The surface this nanobody covers is a patchwork of loops and strands with a touch of helix, where hydrophobic side chains lie among charged ones. It belongs to a PemK/MazF family toxin of a type II toxin-antitoxin system, from a Campylobacteraceae bacterium.

Target sequence: MKRIEQGDIYLVNFGRKYNSEIGKIRPAVIVQHDMLNRTLPHVRYKGVLVVPLTTDDVITEYKITVSKRENLHKDSFIIANWICTIDYTHILFEKGRLTKLRAQEIEELKKRICALM

Starting nanobody: EVQLVESGGGLVQPGGSLRLSCAASGRTSSINTMGWYRQAPGKGRELVAGIMVIADGTGYADSVKGRFTISRDNAKNTLYLQMNSLRPEDTAVYYCAFSKGIEFFSDPSGWDYWGQGTLVTVSS

The two are predicted to dock like this:
């Protein structure tokens, strides 16, 4: 079972179409604590908390900028209130990890997510 | 704003190959995803292959995996579909589509720009 870590950015299939052969694929950041990531092999429902990325430079207090780096080829944004849960098996590991957030970016993201509550 | 023109369709025997091209013109800098659809007679359009700019990601329908290859040439604003080992069931009108969104959809309504289509016939 492939290990995932908080701040990892992967391509994720968000598809829910019944007759679709290709899902709805976009980059997303793993936001849950690594303690949860370590428990994934031991739980039945392998839900993973993620936030999808966008290239739209939307003006919002929930935005975090992720400059292009490694396998992320465009400046992107994380909009914290777009947080959702996906099944672990929807992570496209064969495409590789795109990049990982820096520690400062992870802390800022956690702050923005907590501000939603 | 963005115009798409497909070419490269034609008649080919089973086992043969074709290369489809989609020439894009206009304001292509906002495009984040590109794809090829096909529509066989009496069927809906189905997404065959997709490619995204943000992350060099490609996706293929299971029916074409290993036989078809999607690629792009940013300098020429051209999207390609290399089709190898063609079968009669690949017979369809093929469409290219471009989107400003960073994801590709199997649903045709999620795409912003469409080409006119090019016919591929696989028959002995």
């Amino acid at each position: 079972m492939k290990r995932i870590e908080q701040g990892d950015i992967y391509l994720v299939n968000f598809g829910r179409k019944y007759n679709s052969e290709i899902g709805k694929i976009r980059p997303a950041v793993i936001v849950q604590h690594d303690m949860l990531n370590r428990t994934l092999p031991h739980v039945r429902y392998k839900g993973v908390l993620v936030v999808p990325l966008t290239t739209d430079d939307v003006i919002t207090e929930y935005k975090i900028t992720v400059s292009k780096r490694e396998n992320l080829h465009k400046d992107s944004f994380i909009i914290a209130n777009w947080i959702c849960t996906i099944d672990y098996t929807h992570i496209l590991f064969e495409k590789g990890r795109l990049t990982k957030l820096r520690a400062q970016e992870i802390e800022e993201l956690k702050k923005r997510i907590c501000a939603l509550m | 704003e963005v115009q798409l023109v497909e070419s490269g369709g034609g008649l080919v025997q089973p086992g043969g190959s074709l290369r489809l091209s989609c020439a894009a013109s206009g304001r292509t800098s906002s495009i984040n995803t590109m794809g090829w659809y096909r529509q066989a007679p009496g069927k809906g359009r189905e997404l065959v292959a997709g490619i995204m700019v943000i992350a060099d990601g490609t996706g293929y329908a299971d029916s074409v995996k290993g036989r078809f290859t999607i690629s792009r040439d940013n300098a020429k604003n051209t999207l390609y579909l290399q089709m190898n080992s063609l079968r009669p069931e690949d017979t369809a009108v093929y469409y290219c589509a471009f989107s400003k969104g960073i994801e590709f959809f199997s649903d045709p309504s999620g795409w912003d720009y469409w080409g006119q289509g090019t016919l591929v016939t696989v028959s002995s």

Each mutant adds a substitution to the running best, initially the starting nanobody, and is compared with it. All structures here, and the outcomes judged from their interfaces, are computed rather than measured. Residues are numbered sequentially along each chain, not by an antibody scheme.

## Mutant 1: A55R

Problem: Does a long, positively charged arginine improve on alanine in the binder's CDR2?

Solution: A55R comes out behind in the prediction. Neither it nor the starting design is placed reliably on the toxin, so there are no contacts to explain why.

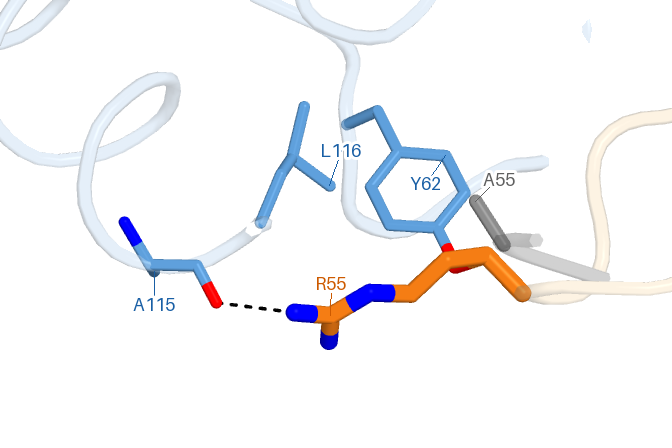
A55R near target Y62, A115 and L116, with the old binder laid onto the new pose, the old side chain gray, the new one orange and target residues blue. Throughout, dashed lines are the polar contacts of just the one model drawn; the text counts only contacts that most of the models share.

## Mutant 2: I31Q

Problem: What happens when a hydrophobic isoleucine in CDR1 becomes a polar glutamine?

Solution: I31Q underperforms in silico. Glutamine can form hydrogen bonds, but the docking remains too uncertain to say whether it finds a partner.

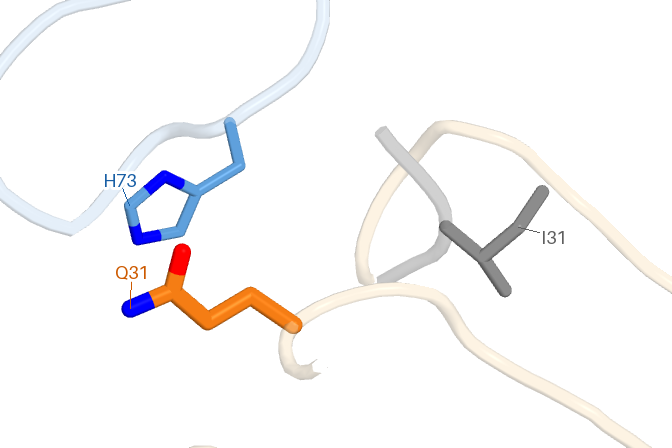
I31Q near target H73, with the old binder laid onto the new pose.

## Mutant 3: A55L

Problem: Would binder position 55 prefer leucine, which adds bulk without charge?

Solution: By the model, A55L is less likely to bind than the start. With no settled pose, the cause stays open.

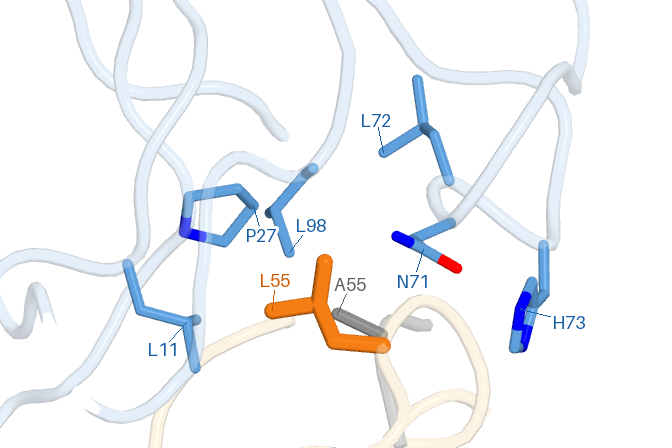
A55L with target L11, P27, H73 and L98.

## Mutant 4: N32Q

Problem: Does it help to lengthen an amide side chain in CDR1 by one carbon?

Solution: N32Q is predicted to be damaging. The chemistry changes little, and the complex is still too poorly defined to reveal a reason.

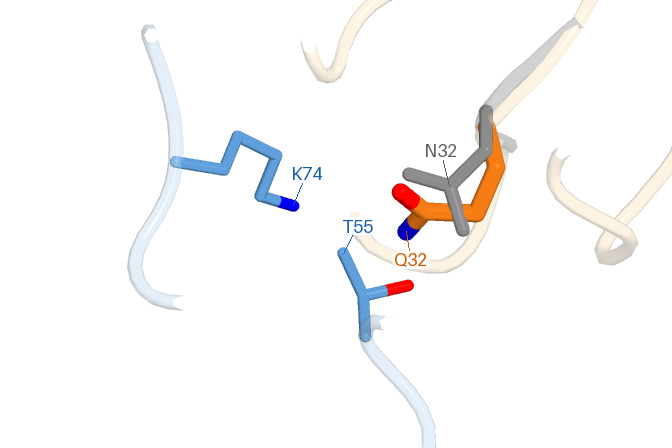
N32Q with target T55 and K74.

## Mutant 5: A55N

Problem: How does asparagine, compact and polar, fare at binder position 55?

Solution: A55N falls behind the start in the prediction. Alanine stays, although no dependable contacts account for the preference.

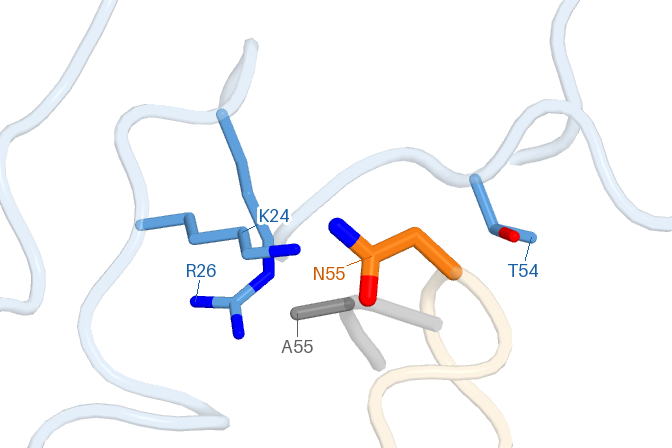
A55N near target K24, R26 and T54, with the old binder superimposed.

## Mutant 6: E103W

Problem: Is a negative charge in CDR3 worth trading for a broad aromatic ring?

Solution: E103W underperforms in silico. The binder's position is unresolved with either residue, so the loss cannot be traced to an interaction.

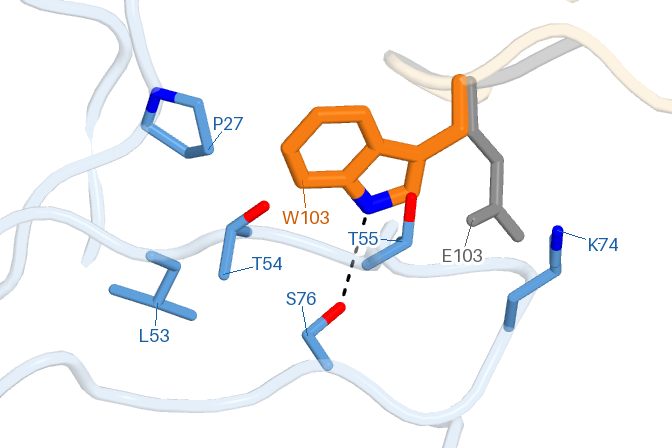
E103W near target P27, L53, T54 and T55, with the old binder superimposed.

## Mutant 7: D107F

Problem: What if CDR3's aspartate gives way to a hydrophobic phenylalanine?

Solution: The model rates D107F less likely to bind, again without a trustworthy pose to interpret. The starting design remains the running best.

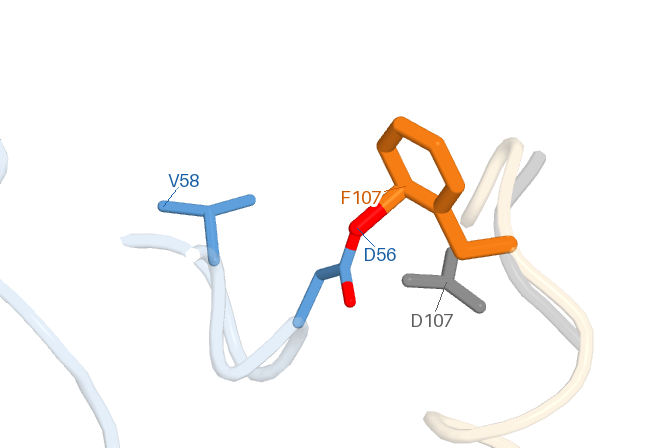
D107F near target D56 and V58, with the old binder superimposed.

## Mutant 8: F104L

Problem: Does shape matter at CDR3 position 104, where a branched leucine replaces a flat ring?

Solution: F104L comes out far ahead in the prediction and becomes the running best. The nanobody now has a well-defined pose. Its L104 rests against target I22 and I25, and forms a backbone-to-backbone hydrogen bond with I25, a strand residue.

Both side chains are hydrophobic, which points to fit. Leucine may nestle against the isoleucines in a way that lets the backbones meet, though there is no reliable phenylalanine pose for comparison.

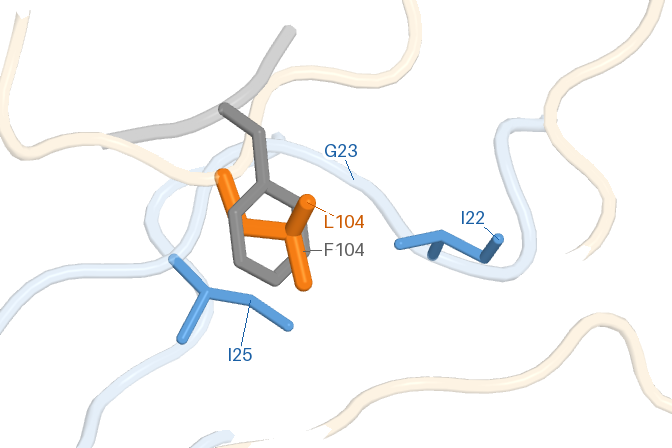
F104L with target I22, G23 and I25.

## Mutant 9: F105S

Problem: What follows when the neighboring CDR3 phenylalanine shrinks to a polar serine?

Solution: F105S is predicted to be advantageous and is carried forward. Binder F105 lies against target K24, whereas S105 only grazes G23 and K24. Elsewhere, binder I102 gains contact with target P27, and binder N32 with target K74. In exchange, binder I54 and D56 stop packing against target K74 and H73, respectively, and binder S106 loses a hydrogen bond to the target's G23 backbone.

Since serine touches so little, the benefit plausibly comes from letting the loops resettle once the ring is gone.

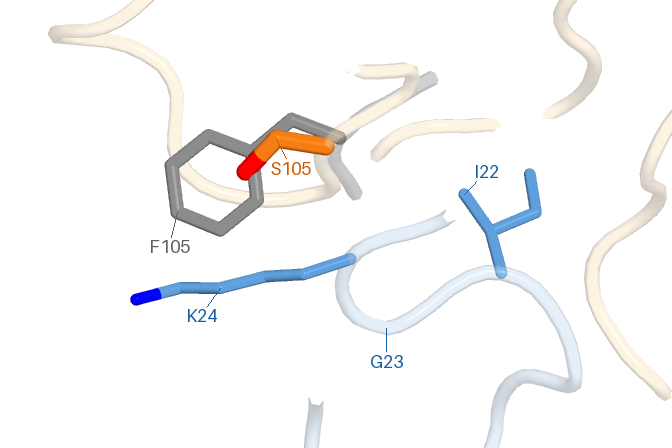
F105S with target I22, G23 and K24.

## Mutant 10: G57W

Problem: How does CDR2 respond when glycine, the smallest residue, becomes tryptophan, the largest?

Solution: G57W is predicted to stabilize the complex and joins the running best. Glycine merely brushes target L11, while tryptophan spreads across target L11, I25, L92 and K95. The ring probably covers a hydrophobic patch that glycine leaves unused. Even lysine can contribute, through the carbon chain beneath its charge.

The neighbors adjust too. Backbone hydrogen bonds to target K95 now come from binder A55 and D56 instead of T58. Binder I54 replaces N32 in packing against target K74, and binder D56 gives up a hydrogen bond to target H73.

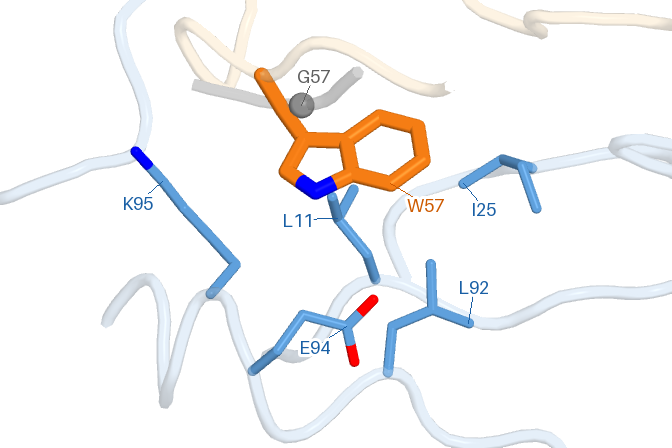
G57W with target L11, I25, L92 and K95.

## Mutant 11: D107A

Problem: What is the effect of trimming CDR3's aspartate to an uncharged alanine?

Solution: D107A is predicted to be severely damaging. Binder D107 only skims target K24, and A107 makes similarly faint contact with target D56, but the whole pose moves. Binder S30 and N32 pick up hydrogen bonds to target H73. Meanwhile, binder M52 leaves target L11, and target K74 loses its hydrogen bond from binder N32 and its packing with binder V53.

The aspartate's own contacts do not explain so large a loss. It may help shape CDR3 or complement the nearby positive charge.

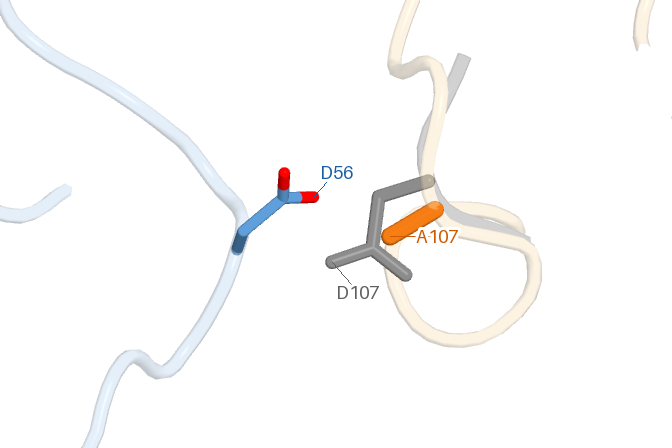
D107A near target D56, with the old binder superimposed.

## Mutant 12: E103D

Problem: Does CDR3 position 103 do better with the same charge on a shorter side chain?

Solution: E103D trails the running best in the prediction. Both acids lie against target K24 and R26 and form a salt bridge with R26. The visible loss is elsewhere, a hydrogen bond from binder framework residue D62 to target S20. Keeping the salt bridge with a shorter arm may tug the binder slightly out of place.

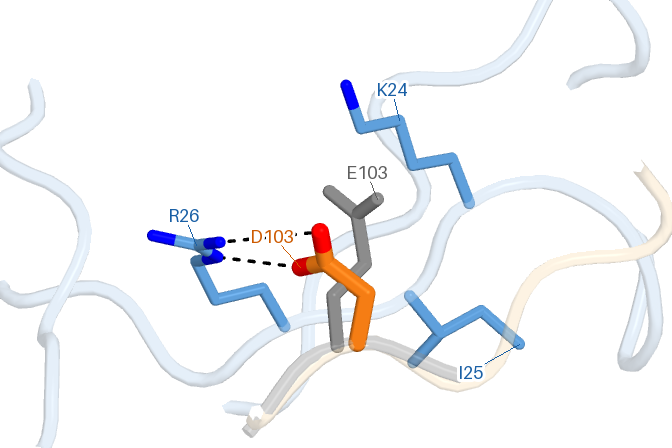
E103D with target K24, I25 and R26.

## Mutant 13: A55T

Problem: With W57 now close by in CDR2, does threonine suit binder position 55?

Solution: A55T is predicted to destabilize the complex substantially. Alanine touches target L11 and L98 while its backbone hydrogen-bonds to target K95. Threonine keeps only the L98 contact. Packing also disappears between binder V53 and target K74, binder I54 and target P27, and binder S106 and target G23.

Threonine branches right next to the backbone and probably crowds a tight spot. A size limit would also fit the arginine, leucine and asparagine results, though those mutants lack reliable poses.

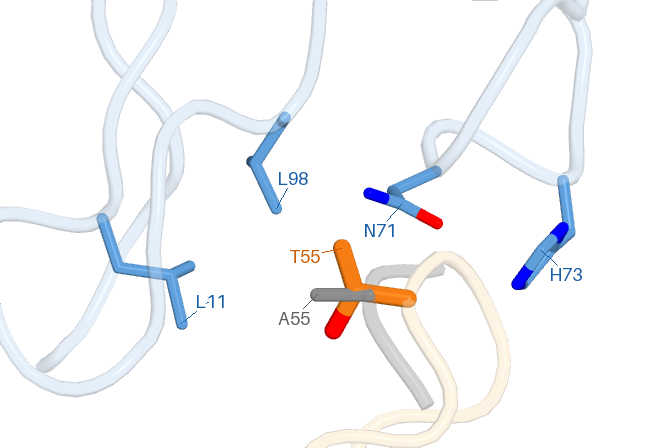
A55T with target L11, N71, H73 and L98.

## Mutant 14: E103L

Problem: How does leucine, similar in size but uncharged, compare with glutamate at binder position 103?

Solution: E103L underperforms by a wide margin in silico. Leucine still meets target K24 and R26 and even adds I25, but it cannot form the salt bridge with R26. The extra packing apparently fails to repay that loss. Aspartate, which keeps the bridge, costs less, suggesting that charge matters more here than exact length.

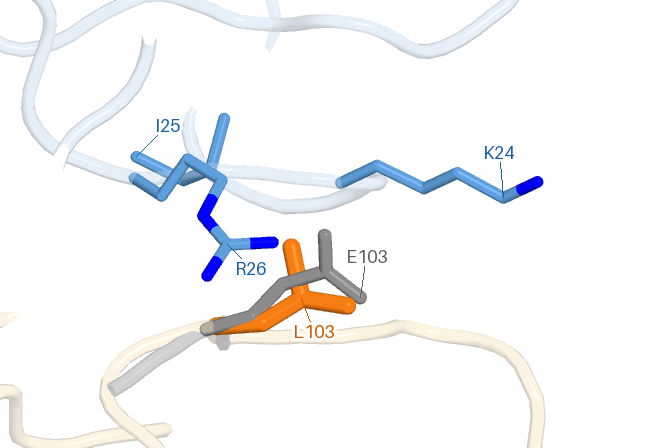
E103L with target K24, I25 and R26.

## Mutant 15: I102Q

Problem: Is a polar glutamine a better match than isoleucine at CDR3 position 102?

Solution: I102Q leaves the nanobody less likely to bind, by the model. Isoleucine sits against target R26, P27, L53, T54 and T55, whereas glutamine loses R26 and L53. Binder D62 also leaves target S20 and approaches target E21, bringing two negative charges together. Poorer hydrophobic packing and that repulsion may both contribute.

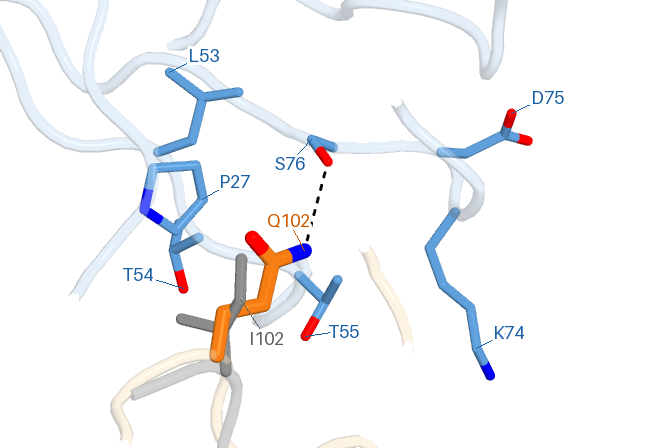
I102Q with target P27, L53, T54 and T55.

## What this target wants

The best design overall is F104L+F105S+G57W, which comes out far ahead of the start and has a confidently predicted interface.

Final nanobody: EVQLVESGGGLVQPGGSLRLSCAASGRTSSINTMGWYRQAPGKGRELVAGIMVIADWTGYADSVKGRFTISRDNAKNTLYLQMNSLRPEDTAVYYCAFSKGIELSSDPSGWDYWGQGTLVTVSS

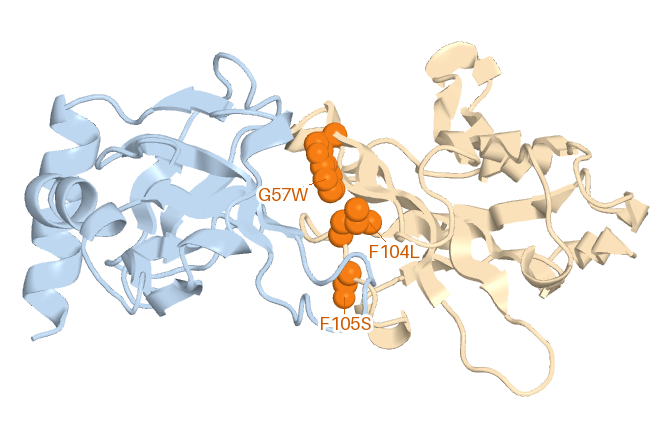
The whole final complex, with the target pale blue, the binder pale orange and the side chains from F104L+F105S+G57W as orange spheres.

In CDR3, the predictions favor a close match to the target's stretch from I22 to P27. That means a hydrophobic isoleucine at binder position 102, a glutamate at 103 to pair with target R26, and a leucine at 104 that meets target I22 while its backbone bonds to I25. A small serine is preferred to phenylalanine at binder position 105, beside S106, which hydrogen-bonds to the backbone of target I22 and G23.

In CDR2, they favor a large aromatic residue at 57 over target L11, I25 and L92, and a small alanine at 55. Binder M52, V53 and I54 extend the packing, with I54 also bonding to the backbone of target H73. Hydrogen bonds from binder N32 to target K74 and from binder D62 to target S20 add polar support.

The changes to avoid in the binder, according to the predictions, are enlarging A55, shortening or neutralizing E103, putting glutamine at 102, and replacing D107 with a nonpolar residue, however little that aspartate seems to touch.